Researcher: The target is a DUF2622 domain-containing protein from Halomonas, with this sequence: MDKFIIRVVLHSADSENYERLHELMAAKRYSRQIEDVSGQIYQLPDAEYYAEKTLSAESVREEVRKLADSVVPGSFVLVTKADDISWYLQPI

The starting minibinder is: SLEELYEFLDYSEEELARLLRRLDELGKSSGDKEEIKREKDRVWRMIVEAVKAASDVEDEIAALQ

Modeller: All structures and outcomes here are computational predictions, with no experimental check.

Researcher: Binder Trp44, in helix 2, lies against target Arg20 and Leu24 and hydrogen-bonds to Glu23. What is the predicted effect of p.Trp44Gln on binding?

Modeller: Strongly negative. The mutant has no reliable placement on the target. Glutamine can still donate a hydrogen bond, so the likely problem is losing the broad aromatic surface.

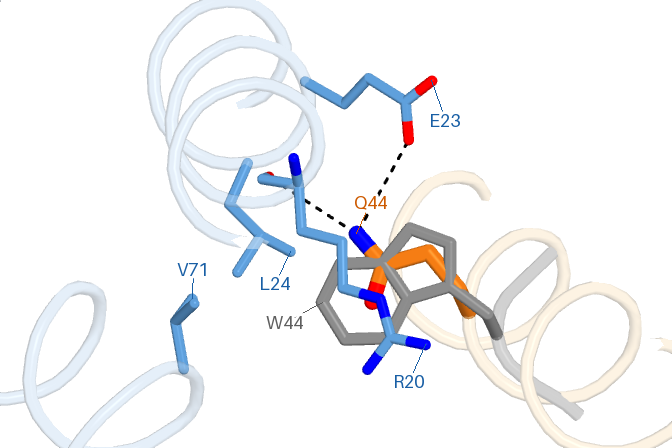
The p.Trp44Gln site, with the old side chain gray, the new one orange, and target Arg20, Glu23, Leu24 and Val71 blue. The close-ups each come from a single predicted structure, whose polar contacts are dashed; a bond that most other predictions lack is treated as absent in the text.

Researcher: Binder Val48 grazes target Glu23, Leu24 and Ala27, while binder Glu58 and Asp59 form salt bridges with target Lys28 and Arg29, respectively. Do p.Val48Phe, p.Glu58Asn and p.Asp59Glu together strengthen or weaken the complex?

Modeller: They are predicted to weaken it greatly, leaving no trustworthy pose. Added bulk at 48 or lost charge at 58 could be responsible, but this mutant cannot separate them.

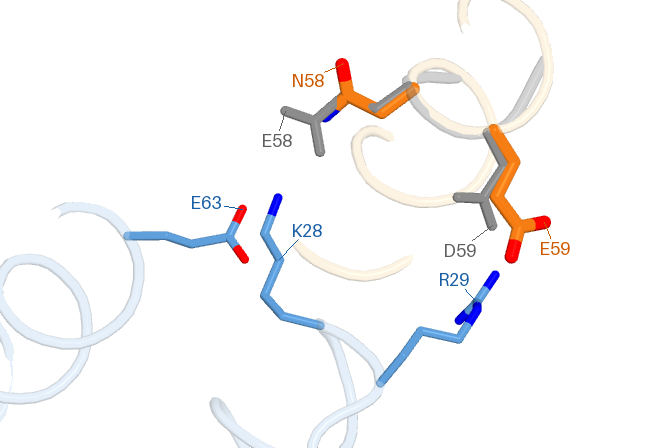
Mutations p.Glu58Asn and p.Asp59Glu laid onto the parent's pose, beside target Lys28, Arg29 and Glu63.

Researcher: Binder Val51 rests on target Ala27 and Lys28, between the Trp44 contact and the Asp59 salt bridge. Would p.Trp44Phe, p.Val51Trp and p.Asp59Glu make it bind any differently from the parent?

Modeller: Yes, far more weakly in the prediction, with no dependable pose. Phenylalanine lacks tryptophan's hydrogen-bond donor, and tryptophan at 51 may be too large, though neither can be singled out here.

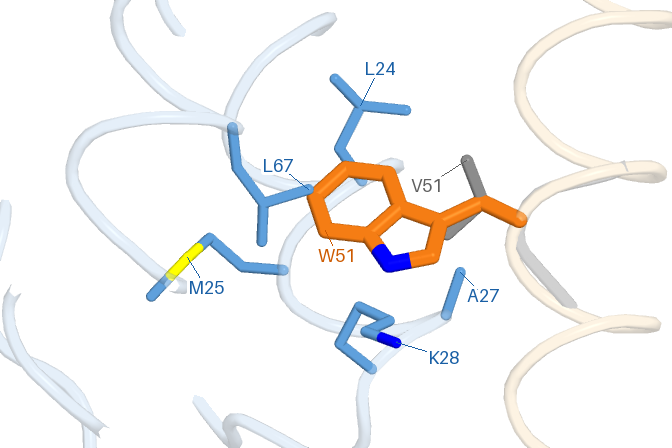
Mutation p.Val51Trp overlaid on the parent's pose, among target Leu24, Met25, Ala27, Lys28 and Leu67.

Researcher: Binder Leu20, in helix 1, sits against target Ser70. Were the binder to carry p.Leu20Phe, how would it fare?

Modeller: It is predicted to do better, and becomes the parent. Phe20 meets the same serine, so the contacts don't explain the gain, although a flat ring may cover that surface more fully.

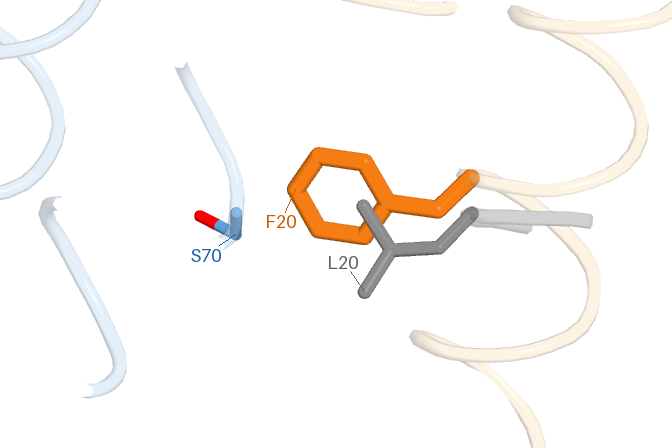
Mutation p.Leu20Phe beside target Ser70.

Researcher: Take p.Val51Trp alone, replacing the valine against target Ala27 and Lys28. Does it help, hurt or make no difference?

Modeller: It hurts predicted binding badly, and no convincing complex emerges. Valine probably fits a tight space against the target helix that cannot hold an indole ring. This mutation could also account for the loss in the earlier triple mutant containing it.

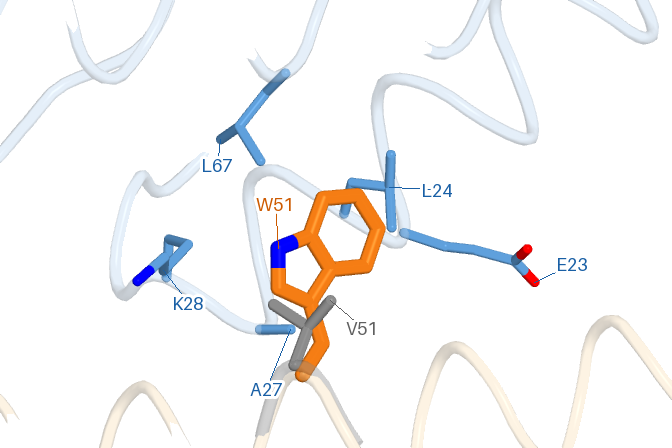
Mutation p.Val51Trp laid onto the parent's pose, near target Glu23, Leu24, Ala27, Lys28 and Leu67.

Researcher: Binder Ser55 hydrogen-bonds to the backbone of target Ala27. Is the binder improved by p.Ser55Gly?

Modeller: It appears not; predicted binding is about the same, and the parent keeps serine. Gly55 loses the bond and only brushes target Lys28, suggesting that this hydrogen bond contributes little overall.

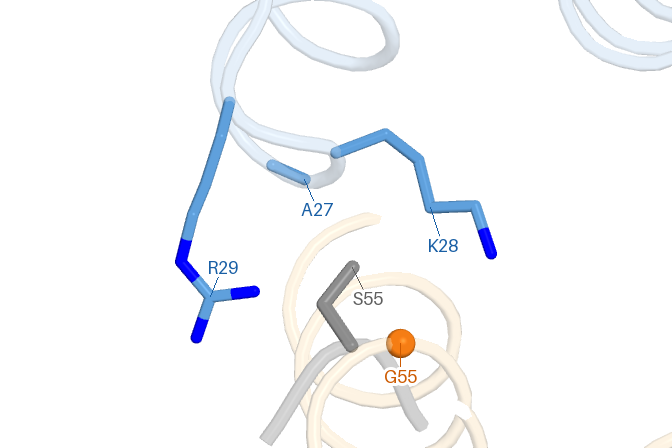
Mutation p.Ser55Gly with target Ala27, Lys28 and Arg29.

Researcher: Binder Ala54, in helix 2, has no consistent contact with the target. What is the effect of p.Ala54Glu?

Modeller: Positive for predicted binding, so Glu54 joins Phe20 in the parent. It forms a salt bridge with target Lys28, which already pairs with binder Glu58. A second carboxylate beside that positive charge probably explains the gain.

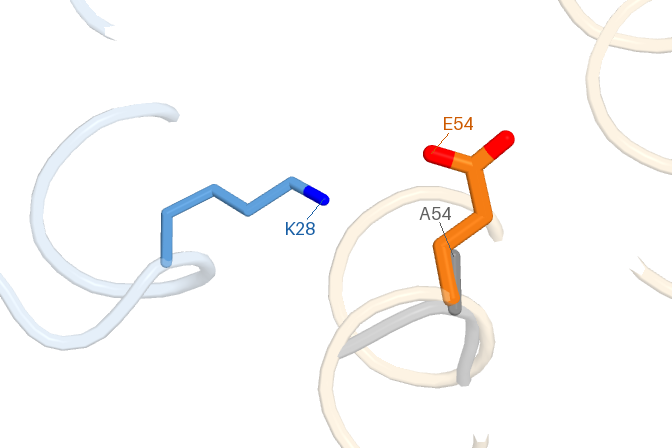
Mutation p.Ala54Glu beside target Lys28.

Researcher: With binder Glu54 now paired to target Lys28, does p.Glu54Asp strengthen or weaken the complex?

Modeller: Neither, by the prediction, and Glu54 stays. Aspartate is one carbon shorter and hardly reaches the lysine. Nearby negative charge may therefore matter more than a direct salt bridge.

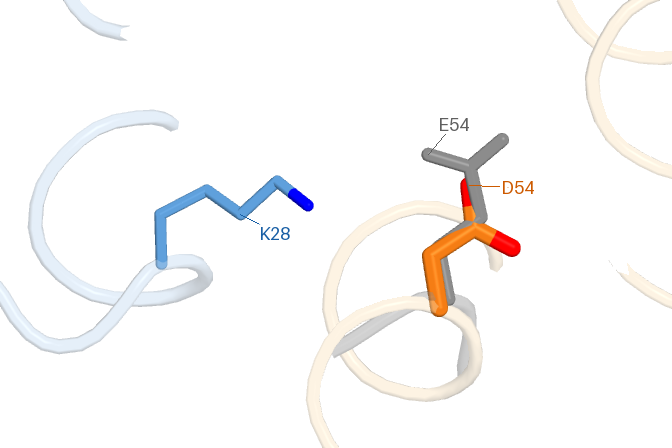
Mutation p.Glu54Asp beside target Lys28.

Researcher: Binder Ile47 makes only glancing contact with target Leu24. Would p.Ile47Trp leave it binding any differently?

Modeller: Yes, it is expected to bind more weakly. Trp47 presses on target Leu24 and Ser70 and hydrogen-bonds to the serine, and other contacts appear nearby. However, binder Trp44 loses its bond to target Glu23, and binder Val51 its packing on target Ala27. The large ring seems to shift the interface, trading useful contacts for less useful ones.

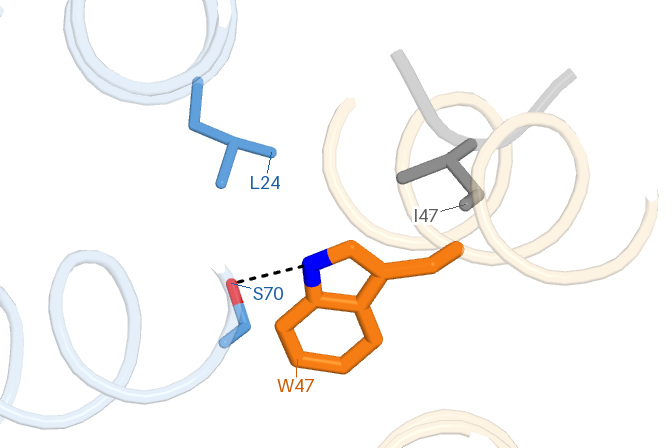
Mutation p.Ile47Trp with target Leu24 and Ser70.

Researcher: Binder Trp44 engages target Arg20, Glu23 and Leu24, binder Val48 skims the same helix, and binder Ser55 bonds to target Ala27. How would a mutant with p.Trp44Tyr, p.Val48Asn and p.Ser55Trp fare?

Modeller: Far worse than the parent, according to the prediction, and its position on the target is uncertain. Every mutant so far lacking Trp44 does poorly, but polarity at 48 or bulk at 55 could contribute too.

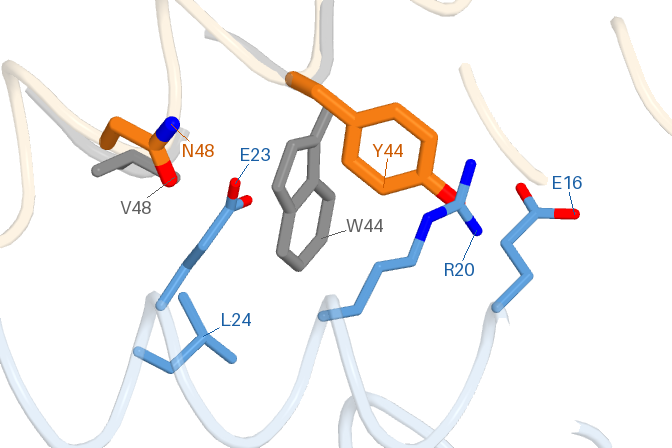
Mutations p.Trp44Tyr and p.Val48Asn overlaid on the parent's pose, with target Glu16, Arg20, Glu23 and Leu24.

Researcher: Binder Phe20 covers target Ser70, binder Ile47 grazes target Leu24, and binder Glu58 pairs with target Lys28 near the like-charged Glu63. How do you rate p.Phe20Glu, p.Ile47Val and p.Glu58Asp together?

Modeller: They hurt modelled binding greatly. Val47 and Asp58 keep much the same contacts, while Glu20 scarcely meets target Ser70. Binder Asp41 pairs with target Arg20 but also nears the negative Glu16. Losing the ring at 20 is a plausible cause, though it is not isolated.

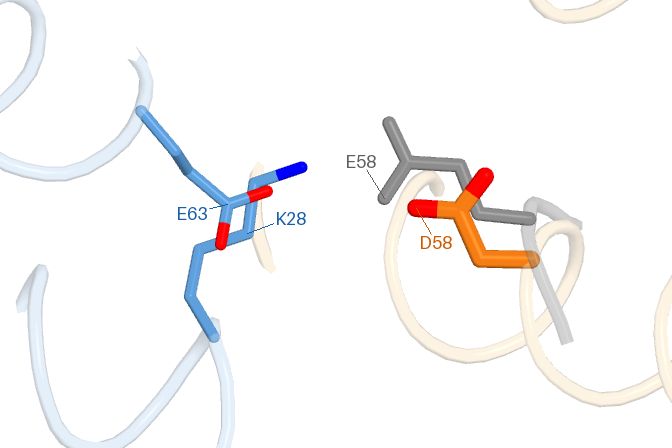
Mutation p.Glu58Asp with target Lys28 and Glu63.

Researcher: Return to the binder's lightly touching Val48, and to Glu58 and Asp59, which bridge to target Lys28 and Arg29. Is it improved by p.Val48Leu, p.Glu58Leu and p.Asp59Pro?

Modeller: It appears not; predicted binding worsens sharply. Leu48 settles against target Glu23 and Leu24, but both salt bridges disappear, and proline may distort the helix. Those costs probably outweigh any benefit from the packing.

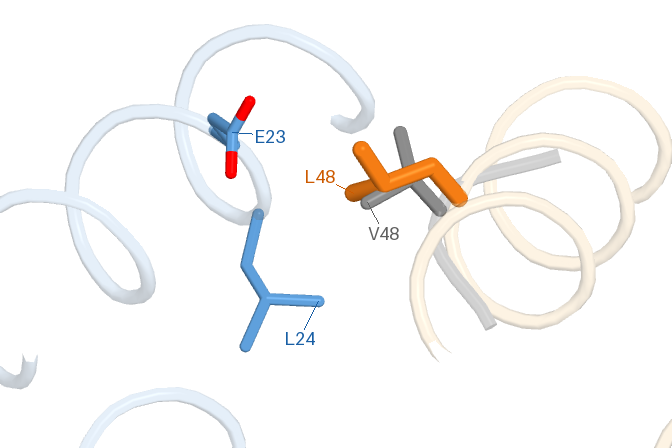
Mutation p.Val48Leu with target Glu23 and Leu24.

Researcher: Binder Leu23, in helix 1, just reaches target Arg20. What is the effect of p.Leu23Lys?

Modeller: Negative, in the prediction. Lys23 only skims target Arg20 and Ser70, while binder Asp41 again pairs with Arg20 and approaches target Glu16. Putting a positive charge near the arginine is probably unfavorable.

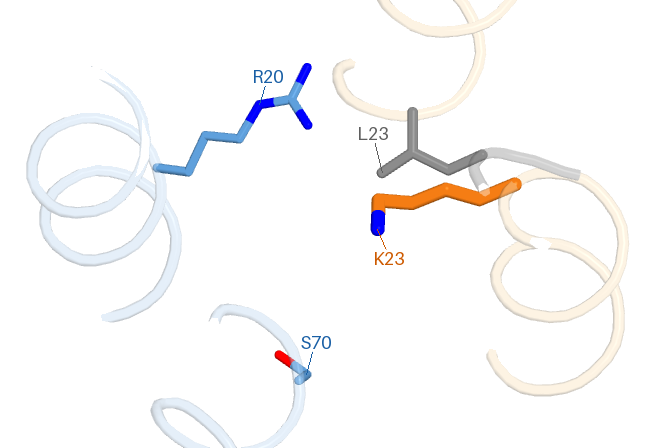
Mutation p.Leu23Lys with target Arg20 and Ser70.

Researcher: At that same leucine beside target Arg20, does p.Leu23Tyr strengthen or weaken the complex?

Modeller: It is predicted to do neither, so leucine stays. Tyr23 hydrogen-bonds to the arginine, and binder Asp41 forms a salt bridge with it. Such polar contacts may only repay the cost of displacing water.

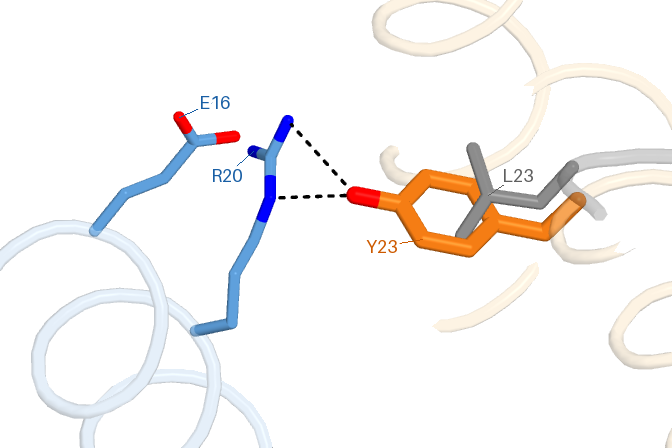
Mutation p.Leu23Tyr with target Glu16 and Arg20.

Researcher: Binder Phe20 rests on target Ser70, while binder Lys40 and Ile47 lightly touch target Arg20 and Leu24, respectively. Would p.Phe20Val, p.Lys40Asn and p.Ile47Trp change binding?

Modeller: Yes, it is predicted to be much weaker. Asn40 hydrogen-bonds to target Arg20 and Trp47 lies against target Leu24 and Ser70, but Val20 loses steady contact. Since p.Ile47Trp is unfavorable alone, it may share responsibility with the smaller side chain at 20.

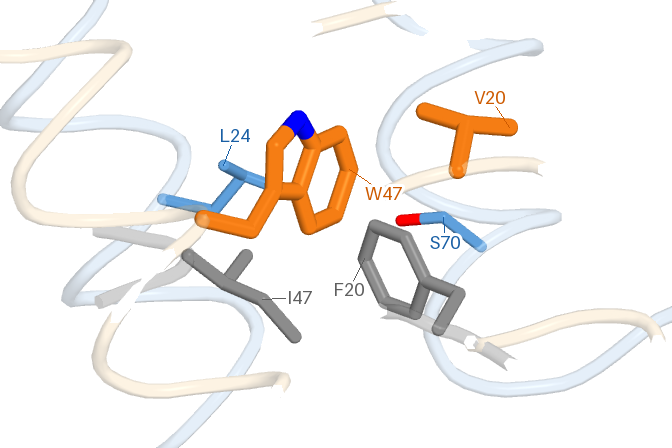
Mutations p.Ile47Trp and p.Phe20Val with target Leu24 and Ser70.

Researcher: Binder Asp59 forms a salt bridge with target Arg29. Were the binder to carry only p.Asp59Glu, how would it fare?

Modeller: It is expected to be on par with the parent, which keeps Asp59. Glu59 leans against the arginine without the salt bridge, and the retained charge may suffice. This points toward the other mutations in the two triple mutants that include it.

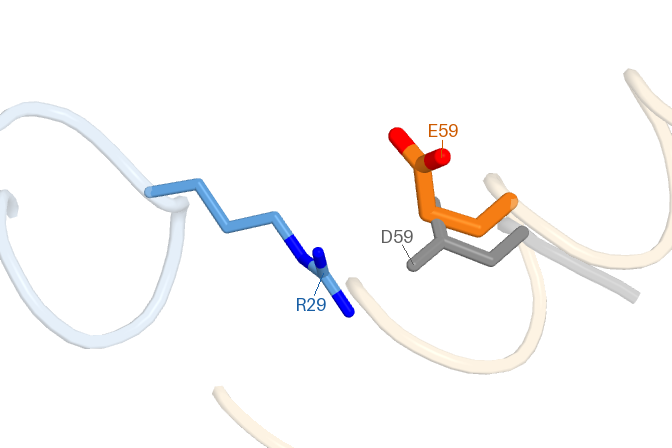
Mutation p.Asp59Glu beside target Arg29.

Researcher: Binder Leu23 grazes target Arg20, binder Asp41 has no stable target contact in the parent, and binder Ser55 bonds to target Ala27's backbone. Do p.Leu23Phe, p.Asp41Glu and p.Ser55Ala help, hurt or make no difference?

Modeller: They help predicted binding, and all are kept. Phe23 lies against target Arg20, Glu41 forms a salt bridge with that arginine, and Ala55 tucks against target Lys28. Binder Arg45 also comes near the like-charged Arg20. Better enclosure of the arginine or alanine's preference for helices could explain the gain, but no single mutation can take the credit.

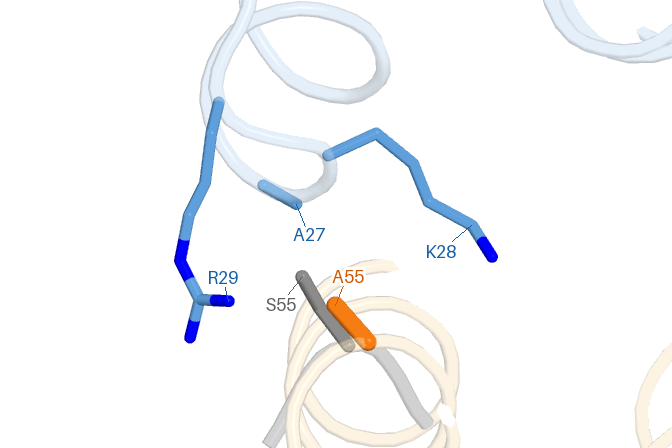
Mutation p.Ser55Ala with target Ala27, Lys28 and Arg29.

Researcher: Which design is best overall?

Modeller: The one carrying p.Leu20Phe, p.Leu23Phe, p.Asp41Glu, p.Ala54Glu and p.Ser55Ala. It is predicted to be far better than the start, with a confidently modelled interface. Its sequence is: SLEELYEFLDYSEEELARLFRRFDELGKSSGDKEEIKREKERVWRMIVEAVKAEADVEDEIAALQ

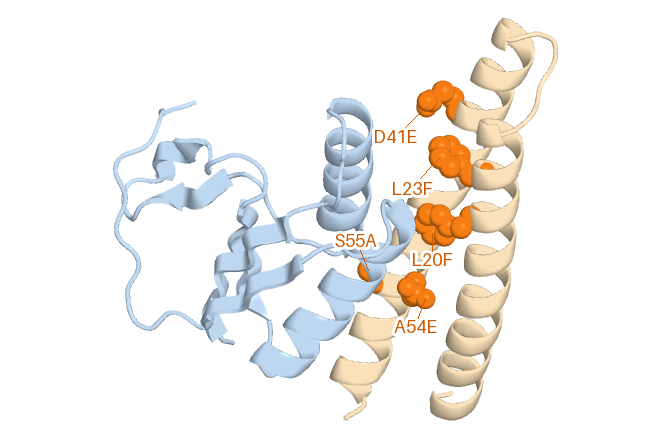
The whole final complex, with the target pale blue, the binder pale orange, and side chains that differ from the start as orange spheres.

Researcher: What does this target want from a binder?

Modeller: The predictions favor close nonpolar packing flanked by acids. At the center, binder Trp44 covers target Arg20 and Leu24 and bonds to Glu23, while the binder's compact Val51 fits against target Ala27 and Lys28. Phenylalanine is the best residue tried at binder position 20, facing target Ser70, and small residues suit binder position 55.

They also favor acids at binder positions 54 and 58 for target Lys28, and at 56 and 59 for target Arg29, although 56 is never varied. Either acid serves at 54 and 59. Binder Phe23 and Glu41 suit target Arg20, with the caveat that their benefit appears only in combination with Ala55.

The predictions argue against replacing binder Trp44, or placing tryptophan at 47 or 51 or lysine at 23. Combined mutations also caution against giving up Phe20 or the acids at 58 and 59. Extra contacts alone do not ensure better predicted binding, especially when they displace existing ones.